The target was a head-to-tail stopper protein from Pseudonocardiaceae. The site addressed by the binder, a nanobody, comprised a patch of strands bearing tyrosine and valine side chains, an adjoining hydrophobic loop and the N-terminal segment.

Target sequence: MIPEGLAGQVLTVSRPAGTNRYGDPLPPTEHEIPGCVLAPGGSTEDTDSADQVTARMTVYTGPEADVLATDRIVLPDGTHWAVTGGPQRYLSPFVPGSGVCVINLERVTG

Starting nanobody sequence: DVQLVESGGGLVQPGGSLRLSCAYSGSIYPILDIDWYRQAPGKERELVAGIPSPLFSYADSTNYADSVKGRFTISRDSAKNTVYLQMNSLKPEDTAVYYCNALVFRGGRFVSYWGQGTQVTVSS

Predicted complex (target, then binder):
């Protein structure tokens, strides 16, 4: 059950910064996205029971959340998750400024 | 899956006020906004006012039909899962059944859930 009106969680976005001219990785940049609601396993289809091997999570947040397909998401427990399929953004056709960004996450151990 | 129950309708004289309440259930899917619509006899249902979820918005984006701006105010008490429509300076043309709607994001699309409505009658 997703409670409406409660403050969502704040998640950290870790964004790859690339490499210098010698191939050394630059440190990733970080920023926060507020108002996130986490939904383990049930997010993209109401009938989806698909991936029992890979931990999956869906994040719902505001429609203008700053997330890219190449970002990693750090949850409050410190675990790192990869964005899969890129963030998807949907705007309400009825109430301007209302919408959602859907961020599908995988955490593959091994 | 969202259930909505409207209350607070009634008969009122022109210039009077009413406050409508919409109590709504939670959902396993994001509720994006809660909206008031109205439908007068022989007319199409029209949006009156809408309030986005505080989690799923990017602007201060309460929305009002032009015909009610300055007279109606939508507000939310999230602790009670209740949205209110304060209706002031009521006019006979505000007579309608008022419906609460939850716009829910489900399965890659928006789905509306409706209450049963509450009658507002503005008459001398």
């Amino acid at each position: 059950m997703i409670p409406e009106g409660l403050a969502g969680q704040v998640l950290t976005v870790s964004r790859p910064a690339g490499t210098n001219r010698y191939g050394d990785p630059l440190p990733p940049t970080e920023h926060e996205i507020p108002g996130c609601v986490l939904a383990p396993g049930g997010s993209t289809e109401d009938t989806d029971s698909a991936d029992q091997v890979t931990a999956r999570m869906t994040v719902y947040t505001g429609p203008e959340a700053d997330v890219l397909a190449t970002d990693r998401i750090v949850l409050p427990d410190g675990t790192h998750w990869a964005v899969t399929g890129g963030p998807q953004r949907y705007l309400s056709p009825f109430v301007p400024g209302s919408g959602v960004c859907v961020i599908n996450l995988e955490r593959v151990t091994g | 899956d969202v259930q909505l129950v409207e209350s607070g309708g009634g008969l009122v004289q022109p210039g009077g006020s009413l406050r409508l309440s919409c109590a709504y259930s939670g959902s396993i899917y994001p509720i994006l906004d809660i909206d008031w619509y109205r439908q007068a006899p022989g007319k199409e249902r029209e949006l009156v006012a809408g309030i986005p979820s505080p989690l799923f918005s990017y602007a201060d984006s309460t929305n009002y039909a032009d015909s009610v701006k300055g007279r109606f105010t939508i507000s939310r008490d999230s602790a009670k899962n209740t949205v209110y429509l304060q209706m002031n300076s009521l006019k006979p043309e505000d007579t309608a059944v008022y419906y609460c709607n939850a716009l829910v994001f489900r399965g890659g699309r928006f789905v509306s859930y409706w209450g049963q409505g509450t009658q507002v009658t503005v008459s001398s």

All structures and effects on binding described here were computed rather than measured. Residues are numbered sequentially along each chain, without an antibody numbering scheme.

In the starting model, nanobody Leu32 (CDR1), Phe56 (CDR2) and Phe105 (CDR3) converged on target Val100, while nanobody Asp33 hydrogen-bonded to target Ser92 and Ser98. Each design was made by mutating the baseline, the best nanobody up to that point, and mutations were carried forward only where stated.

## Design 1: position 56

Glycine was put in place of Phe56, whose ring lay against target Tyr60, Thr61 and Val100 and whose backbone bonded to target Gly99. Predicted binding was weaker. The nanobody shifted, Gly56 bonded to the backbone of target Gly35, and nanobody Leu32 lost its contacts. Nanobody Leu55 moved onto target Val37, Tyr60 and Thr61, apparently an incomplete substitute for the ring.

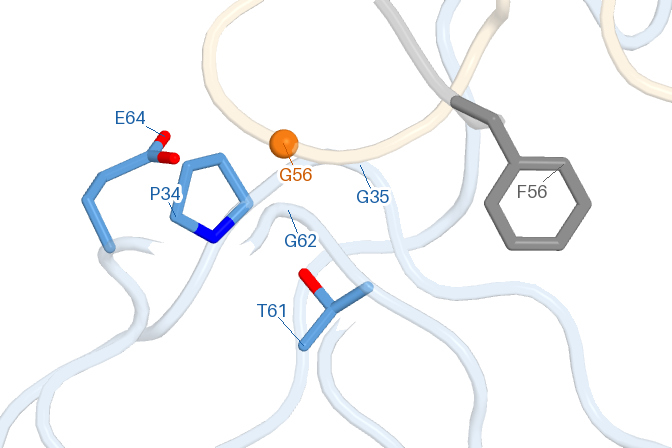
Glycine (orange) in place of Phe56 (gray), with the old binder laid onto the new pose near target Gly35, Thr61 and Gly62 (blue). Dashes in these pictures mark polar contacts in a single prediction; the text counts only contacts that most of the models share.

## Design 2: position 110

Leucine took the place of Phe110, which rested on the target stretch from Tyr90 to Pro93. The design outperformed the starting nanobody in silico and became the baseline. Leu110 only grazed that stretch, while nanobody Phe105 gained contact with target Tyr60. The smaller side chain may have let CDR3 settle better against the strands.

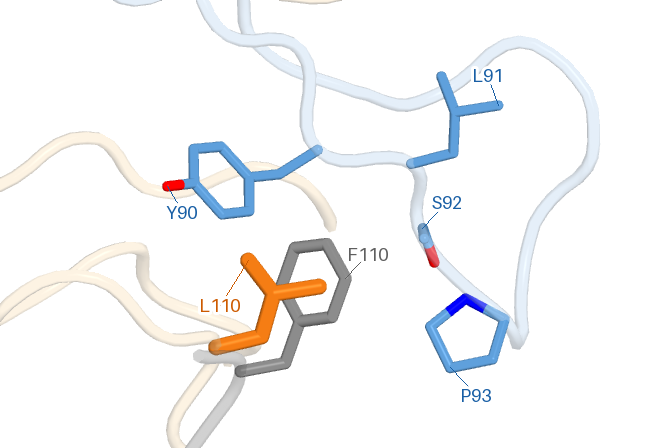
Leucine in place of Phe110, beside target Tyr90, Leu91, Ser92 and Pro93.

## Design 3: positions 30 and 55

This design had aspartate in place of Pro30, which contacted target Tyr60 and Val100, and lysine in place of Leu55, which brushed target Leu6, Val37 and nearby residues. It scored below the baseline. Both new side chains made only marginal contacts, including with target Ile2, and nanobody Phe56 lost its backbone bond. Charge probably suited these largely nonpolar surroundings poorly, although the mutations could not be separated.

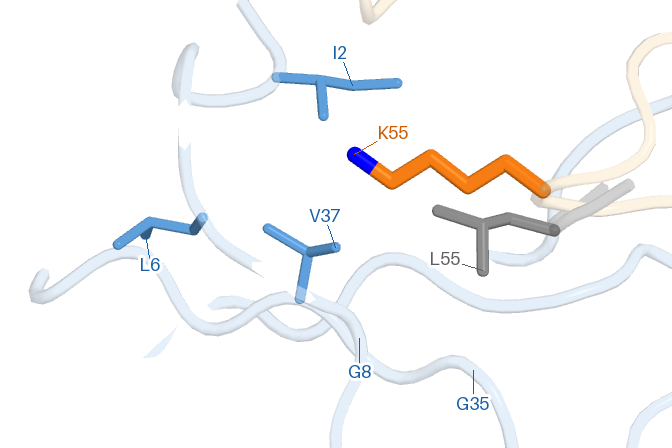
Lysine in place of Leu55, near target Ile2, Gly35 and Val37.

## Design 4: position 32

Glutamine was tried in place of Leu32, which sat against target Gly99 and Val100 and bonded through its backbone to target Ser98. The predicted effect was strongly negative. No reliable pose emerged, so new contacts could not be assigned. A plausible cause was the cost of burying a polar amide where leucine had covered a hydrophobic surface.

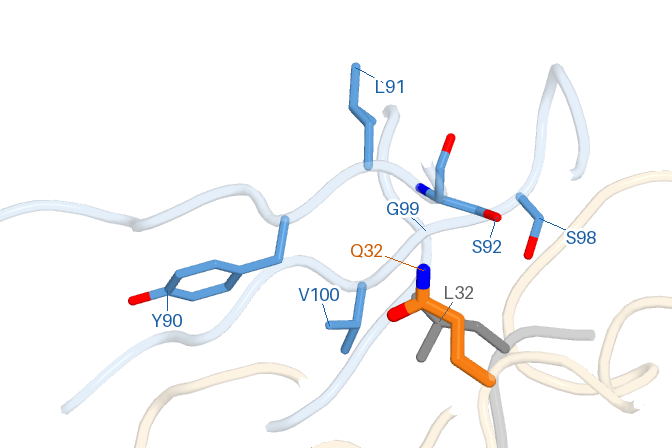
Glutamine in place of Leu32, with target Ser98, Gly99 and Val100.

## Design 5: positions 56 and 57

Serine in place of Phe56 was paired with asparagine in place of Ser57. The ring had covered target Tyr60, Thr61 and Val100, whereas Ser57 had only skimmed target Pro63 and Gly97 to Gly99. The modelled interaction became much weaker. Ser56 scarcely reached target Gly62 and Pro63, Asn57 found no stable partner, and nanobody Asp33, Tyr58 and Ser61 lost hydrogen bonds. Given Design 1, removal of the ring probably contributed.

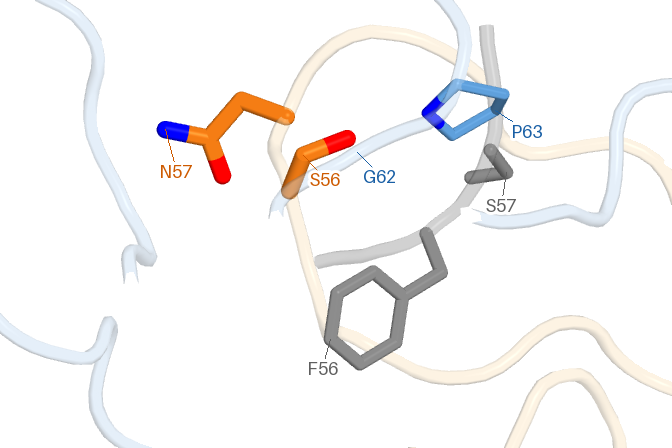
Serine and asparagine in place of Phe56 and Ser57, with the old binder laid onto the new pose near target Gly62 and Pro63.

## Design 6: position 29

Asparagine was introduced in place of Tyr29, which had no consistent contact with the target. Predicted binding was essentially unchanged, and the baseline was retained. Asn29 lightly touched target Ile2, suggesting a peripheral position where neither side chain contributed much.

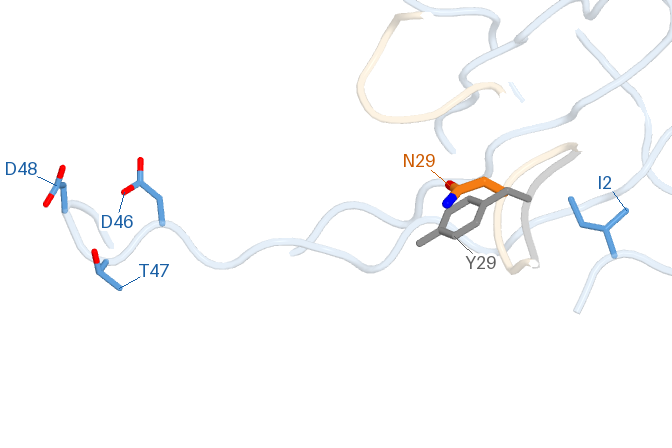
Asparagine in place of Tyr29, with target Ile2, Asp46, Thr47 and Asp48.

## Design 7: positions 33 and 50

The mutations were isoleucine in place of Asp33, the hydrogen-bonding partner of target Ser92 and Ser98, and glutamine in place of Gly50, which just reached target Val95. The design scored far below the baseline. It could not be placed on the target with confidence. The inability of an isoleucine side chain to bond to the serines was a likely factor, though the glutamine may also have interfered.

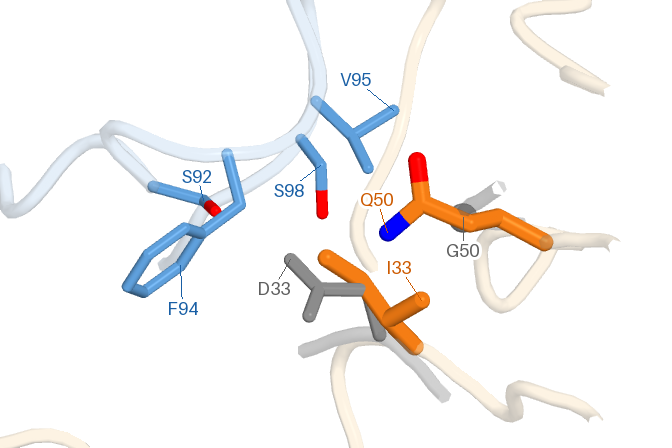
Isoleucine and glutamine in place of Asp33 and Gly50, with target Ser92, Val95 and Ser98.

## Design 8: positions 32 and 106

Here serine stood in place of Leu32, a neighbour of target Gly99 and Val100, and glutamine in place of Arg106, which had no lasting target contact. The combination underperformed in silico. Ser32 added hydrogen bonds to target Ser98 and Gly99 but left Val100, Gln106 remained unengaged, and nanobody Phe56 and Tyr58 lost their backbone bonds. The new polar contacts seemingly did not repay these losses.

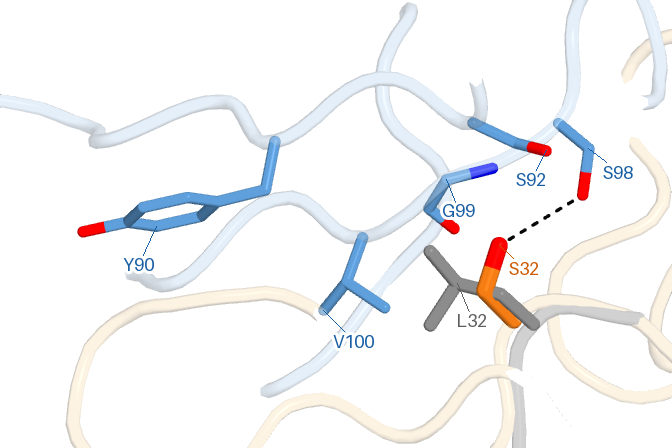
Serine in place of Leu32, beside target Ser98, Gly99 and Val100.

## Design 9: positions 35 and 50

Phenylalanine was put in place of both Asp35, in faint contact with target Phe94 and Val95, and Gly50, in faint contact with Val95. The design scored about level with the baseline and was not kept. Both rings pressed against target Val95, and Phe35 also against Phe94, but nanobody Leu32 lost its backbone bond and its contact with target Val100. Gains and losses may have cancelled.

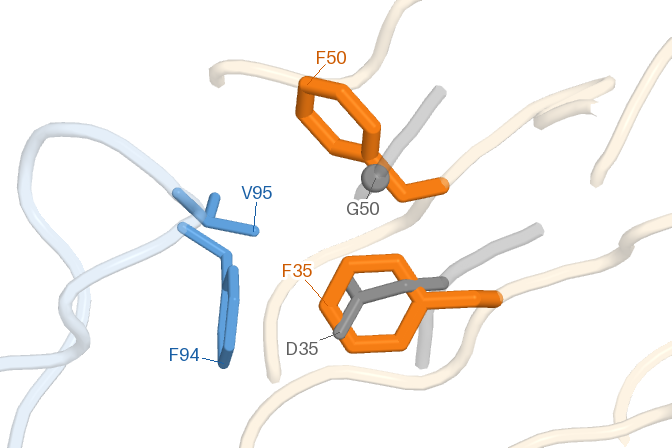
Phenylalanines in place of Asp35 and Gly50, beside target Phe94 and Val95.

## Design 10: positions 50 and 103

Asparagine in place of Gly50, at the edge of target Val95, accompanied methionine in place of Leu103, which lay against target Ser92 and Phe94. Predicted binding was far weaker. Asn50 met target Val95, but Met103 kept only Phe94, and nanobody Leu32 and Asp33 lost contacts with target Val100 and Ser98, respectively. Either mutation might have unsettled CDR1; bulk at position 50 alone was an unlikely explanation, since phenylalanine had been accommodated in Design 9.

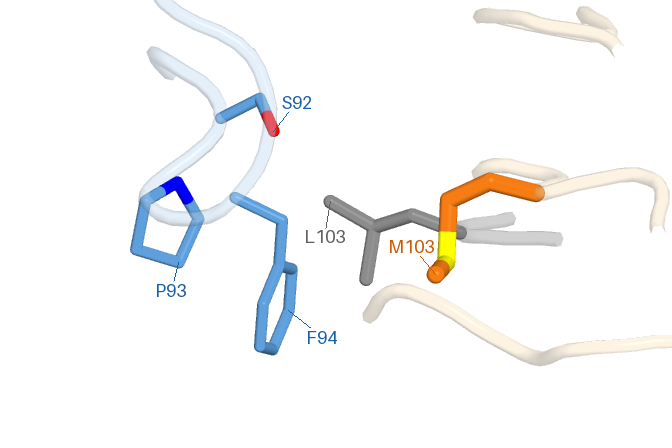
Methionine in place of Leu103, near target Ser92, Pro93 and Phe94.

## Design 11: positions 30 and 108

This design carried serine in place of Pro30, which rested on target Tyr60 and Val100, and glutamine in place of Gly108, which grazed target Tyr90. It underperformed in silico by a wide margin. The pose moved, Ser30 held no steady contact, Gln108 merely brushed target Gln88 and Tyr90, and nanobody Asp33 and Tyr58 lost hydrogen bonds. Losing either the rigidity of proline or the flexibility of glycine could have reshaped a binding loop.

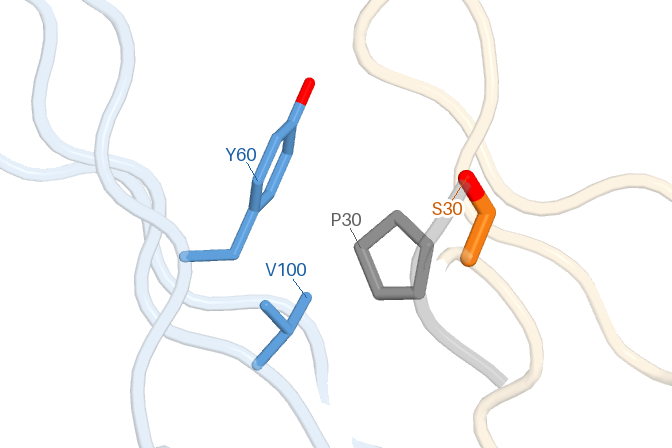
Serine in place of Pro30, with target Tyr60 and Val100.

## Design 12: positions 30 and 105

Aspartate in place of Pro30 was combined with tyrosine in place of Phe105. Both original residues touched target Tyr60 and Val100, and the phenylalanine also reached Tyr90 and Val102. The predicted effect was large and negative. Without a dependable pose, contacts offered no explanation. Suspicion fell on position 30, also altered in Designs 3 and 11, but neither mutation was isolated.

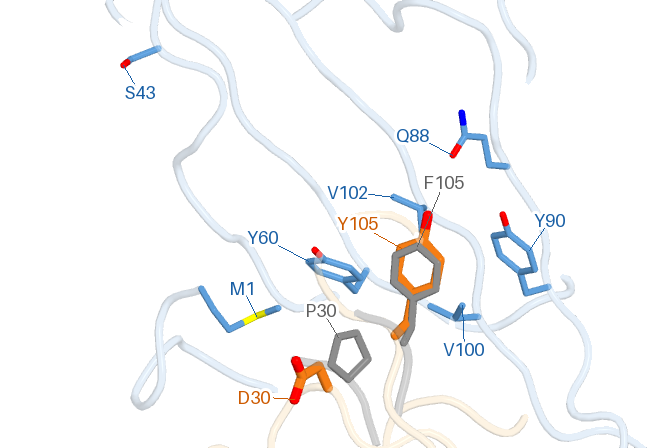
Tyrosine and aspartate in place of Phe105 and Pro30, with target Tyr60, Tyr90, Val100 and Val102.

## Design 13: position 33

Serine was tested in place of Asp33, which bonded to target Ser92 and Ser98 and lay against Val95. The modelled interaction weakened. Ser33 kept the valine contact but formed neither hydrogen bond, and nanobody Leu103 parted from target Ser92. The shorter side chain was probably unable to bridge the target serines as the carboxylate had.

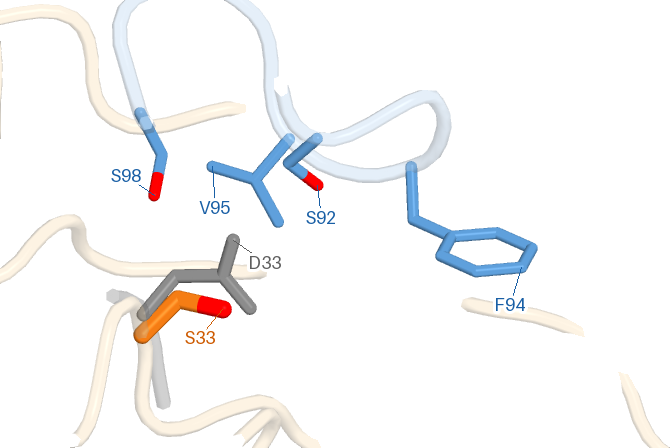
Serine in place of Asp33, near target Ser92, Val95 and Ser98.

## Design 14: position 103

Valine took the place of Leu103, which contacted target Ser92 and Phe94. The result scored below the baseline. Val103 retained target Phe94 but lost Ser92, with no other change in contacts, suggesting that reach mattered here as well as hydrophobicity.

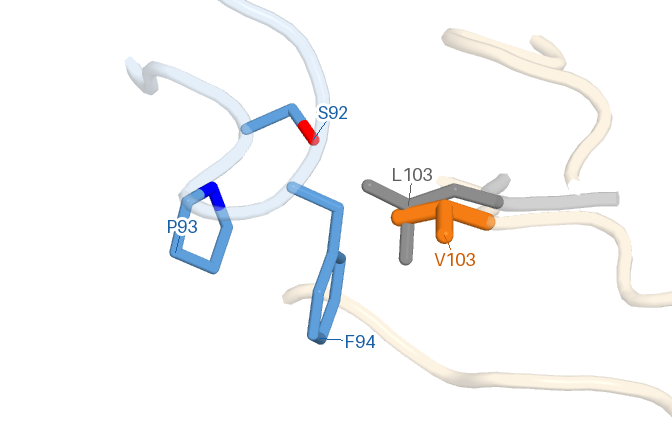
Valine in place of Leu103, beside target Ser92, Pro93 and Phe94.

## Design 15: positions 32 and 33

Isoleucine was put in place of Leu32, which covered target Gly99 and Val100, and asparagine in place of Asp33, which bridged target Ser92 and Ser98. Binding was predicted to be weaker. Ile32 preserved the contacts of leucine and added packing against target Ser98, whereas Asn33 bonded only to Ser92. An amide may have been a poorer bridge than a carboxylate, though a cost from isoleucine could not be excluded.

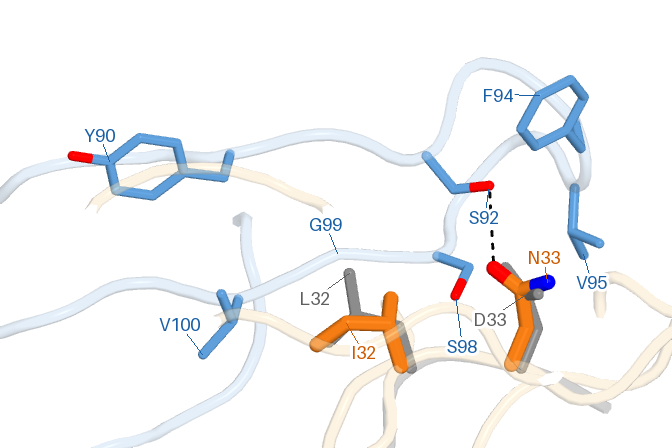
Isoleucine and asparagine in place of Leu32 and Asp33, with target Ser92, Ser98 and Val100.

## Design 16: positions 57 and 110

The design combined tyrosine in place of Ser57, loosely touching target Pro63 and Gly97 to Gly99, with glutamine in place of Leu110, loosely touching target Tyr90 to Pro93. The predicted effect was negative. Tyr57 stayed marginal, and although Gln110 bonded to the backbone of target Leu91, nanobody Asp33 lost its bond to target Ser98. That exchange may have been unfavourable, whichever mutation caused it.

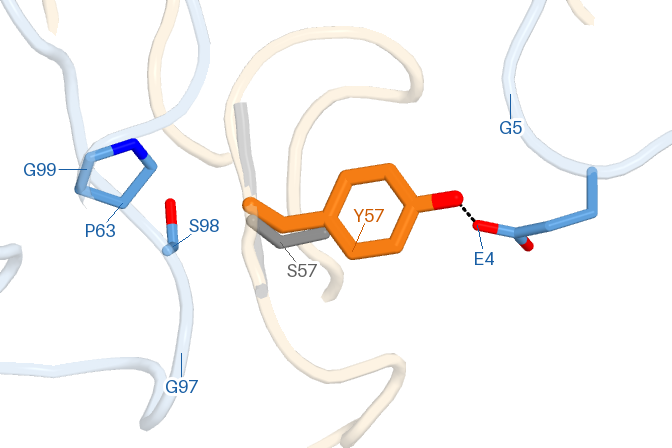
Tyrosine in place of Ser57, near target Pro63, Gly97, Ser98 and Gly99.

## Design 17: positions 59 and 105

Serine in place of Ala59, which skimmed target Gly97, was paired with tyrosine in place of Phe105, which sat among target Tyr60, Tyr90, Val100 and Val102. The design scored above the baseline and replaced it. Both positions kept their partners; elsewhere, nanobody Ser78 gained contact with target Glu4 and nanobody Ser61 lost its bond to target Pro96. These contacts did not explain the gain, but the tolerance of Tyr105 pointed further to Asp30 as the problem in Design 12.

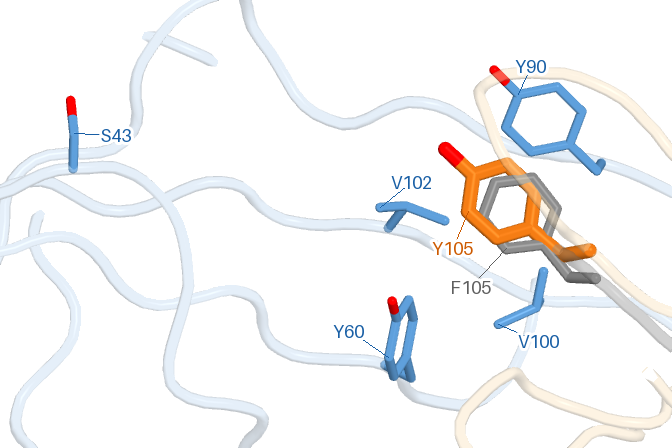
Tyrosine in place of Phe105, among target Tyr60, Tyr90, Val100 and Val102.

## Design 18: positions 29 and 55

Lysine was introduced in place of Tyr29, now grazing target Ile2 and Tyr60, and isoleucine in place of Leu55, now against target Ala7. The design underperformed the new baseline in silico. Lys29 only brushed target Met1 and Ile2, Ile55 traded target Ala7 for Gly35, and nanobody Gly26 gained a backbone bond to target Met1. Either the added charge or the altered branching might have been responsible.

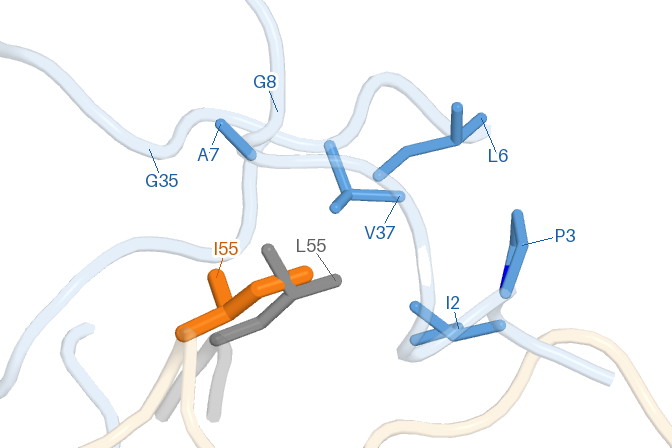
Isoleucine in place of Leu55, near target Ala7, Gly35 and Val37.

## The final design and the preferences of the site

The best nanobody was Design 17, with serine in place of Ala59, tyrosine in place of Phe105 and leucine in place of Phe110. Its predicted binding was far stronger than that of the starting design, and its interface was modelled with moderate confidence.

Final nanobody sequence: DVQLVESGGGLVQPGGSLRLSCAYSGSIYPILDIDWYRQAPGKERELVAGIPSPLFSYSDSTNYADSVKGRFTISRDSAKNTVYLQMNSLKPEDTAVYYCNALVYRGGRLVSYWGQGTQVTVSS

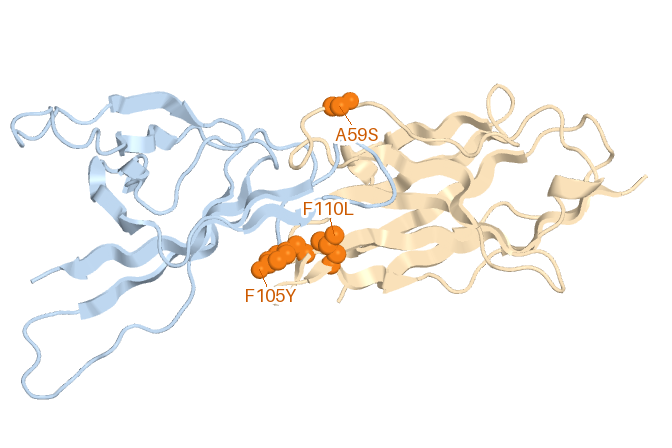
The final complex, with the target pale blue, the nanobody pale orange and the side chains that differ from the start as orange spheres.

The predictions favoured a binder that covered the hydrophobic patch around target Tyr60 and Val100 with leucine at position 32, phenylalanine at 56, an aromatic ring at 105 and probably proline at 30, although that residue was never mutated alone. Along the target loop, they favoured aspartate at binder position 33 to bridge the serines, and the reach of leucine at 103. The backbone bonds from nanobody Phe56 and Tyr58 to target Gly99 and Gly97 also appeared worth preserving. At binder position 110, leucine was preferred to phenylalanine despite its lighter contact.

The changes to avoid, on these predictions, were polar side chains at binder positions 30 and 32, small ones at 56, shortening at 103 and loss of the carboxylate at 33. New hydrogen bonds or extra packing brought no predicted advantage when they came at the expense of these central contacts.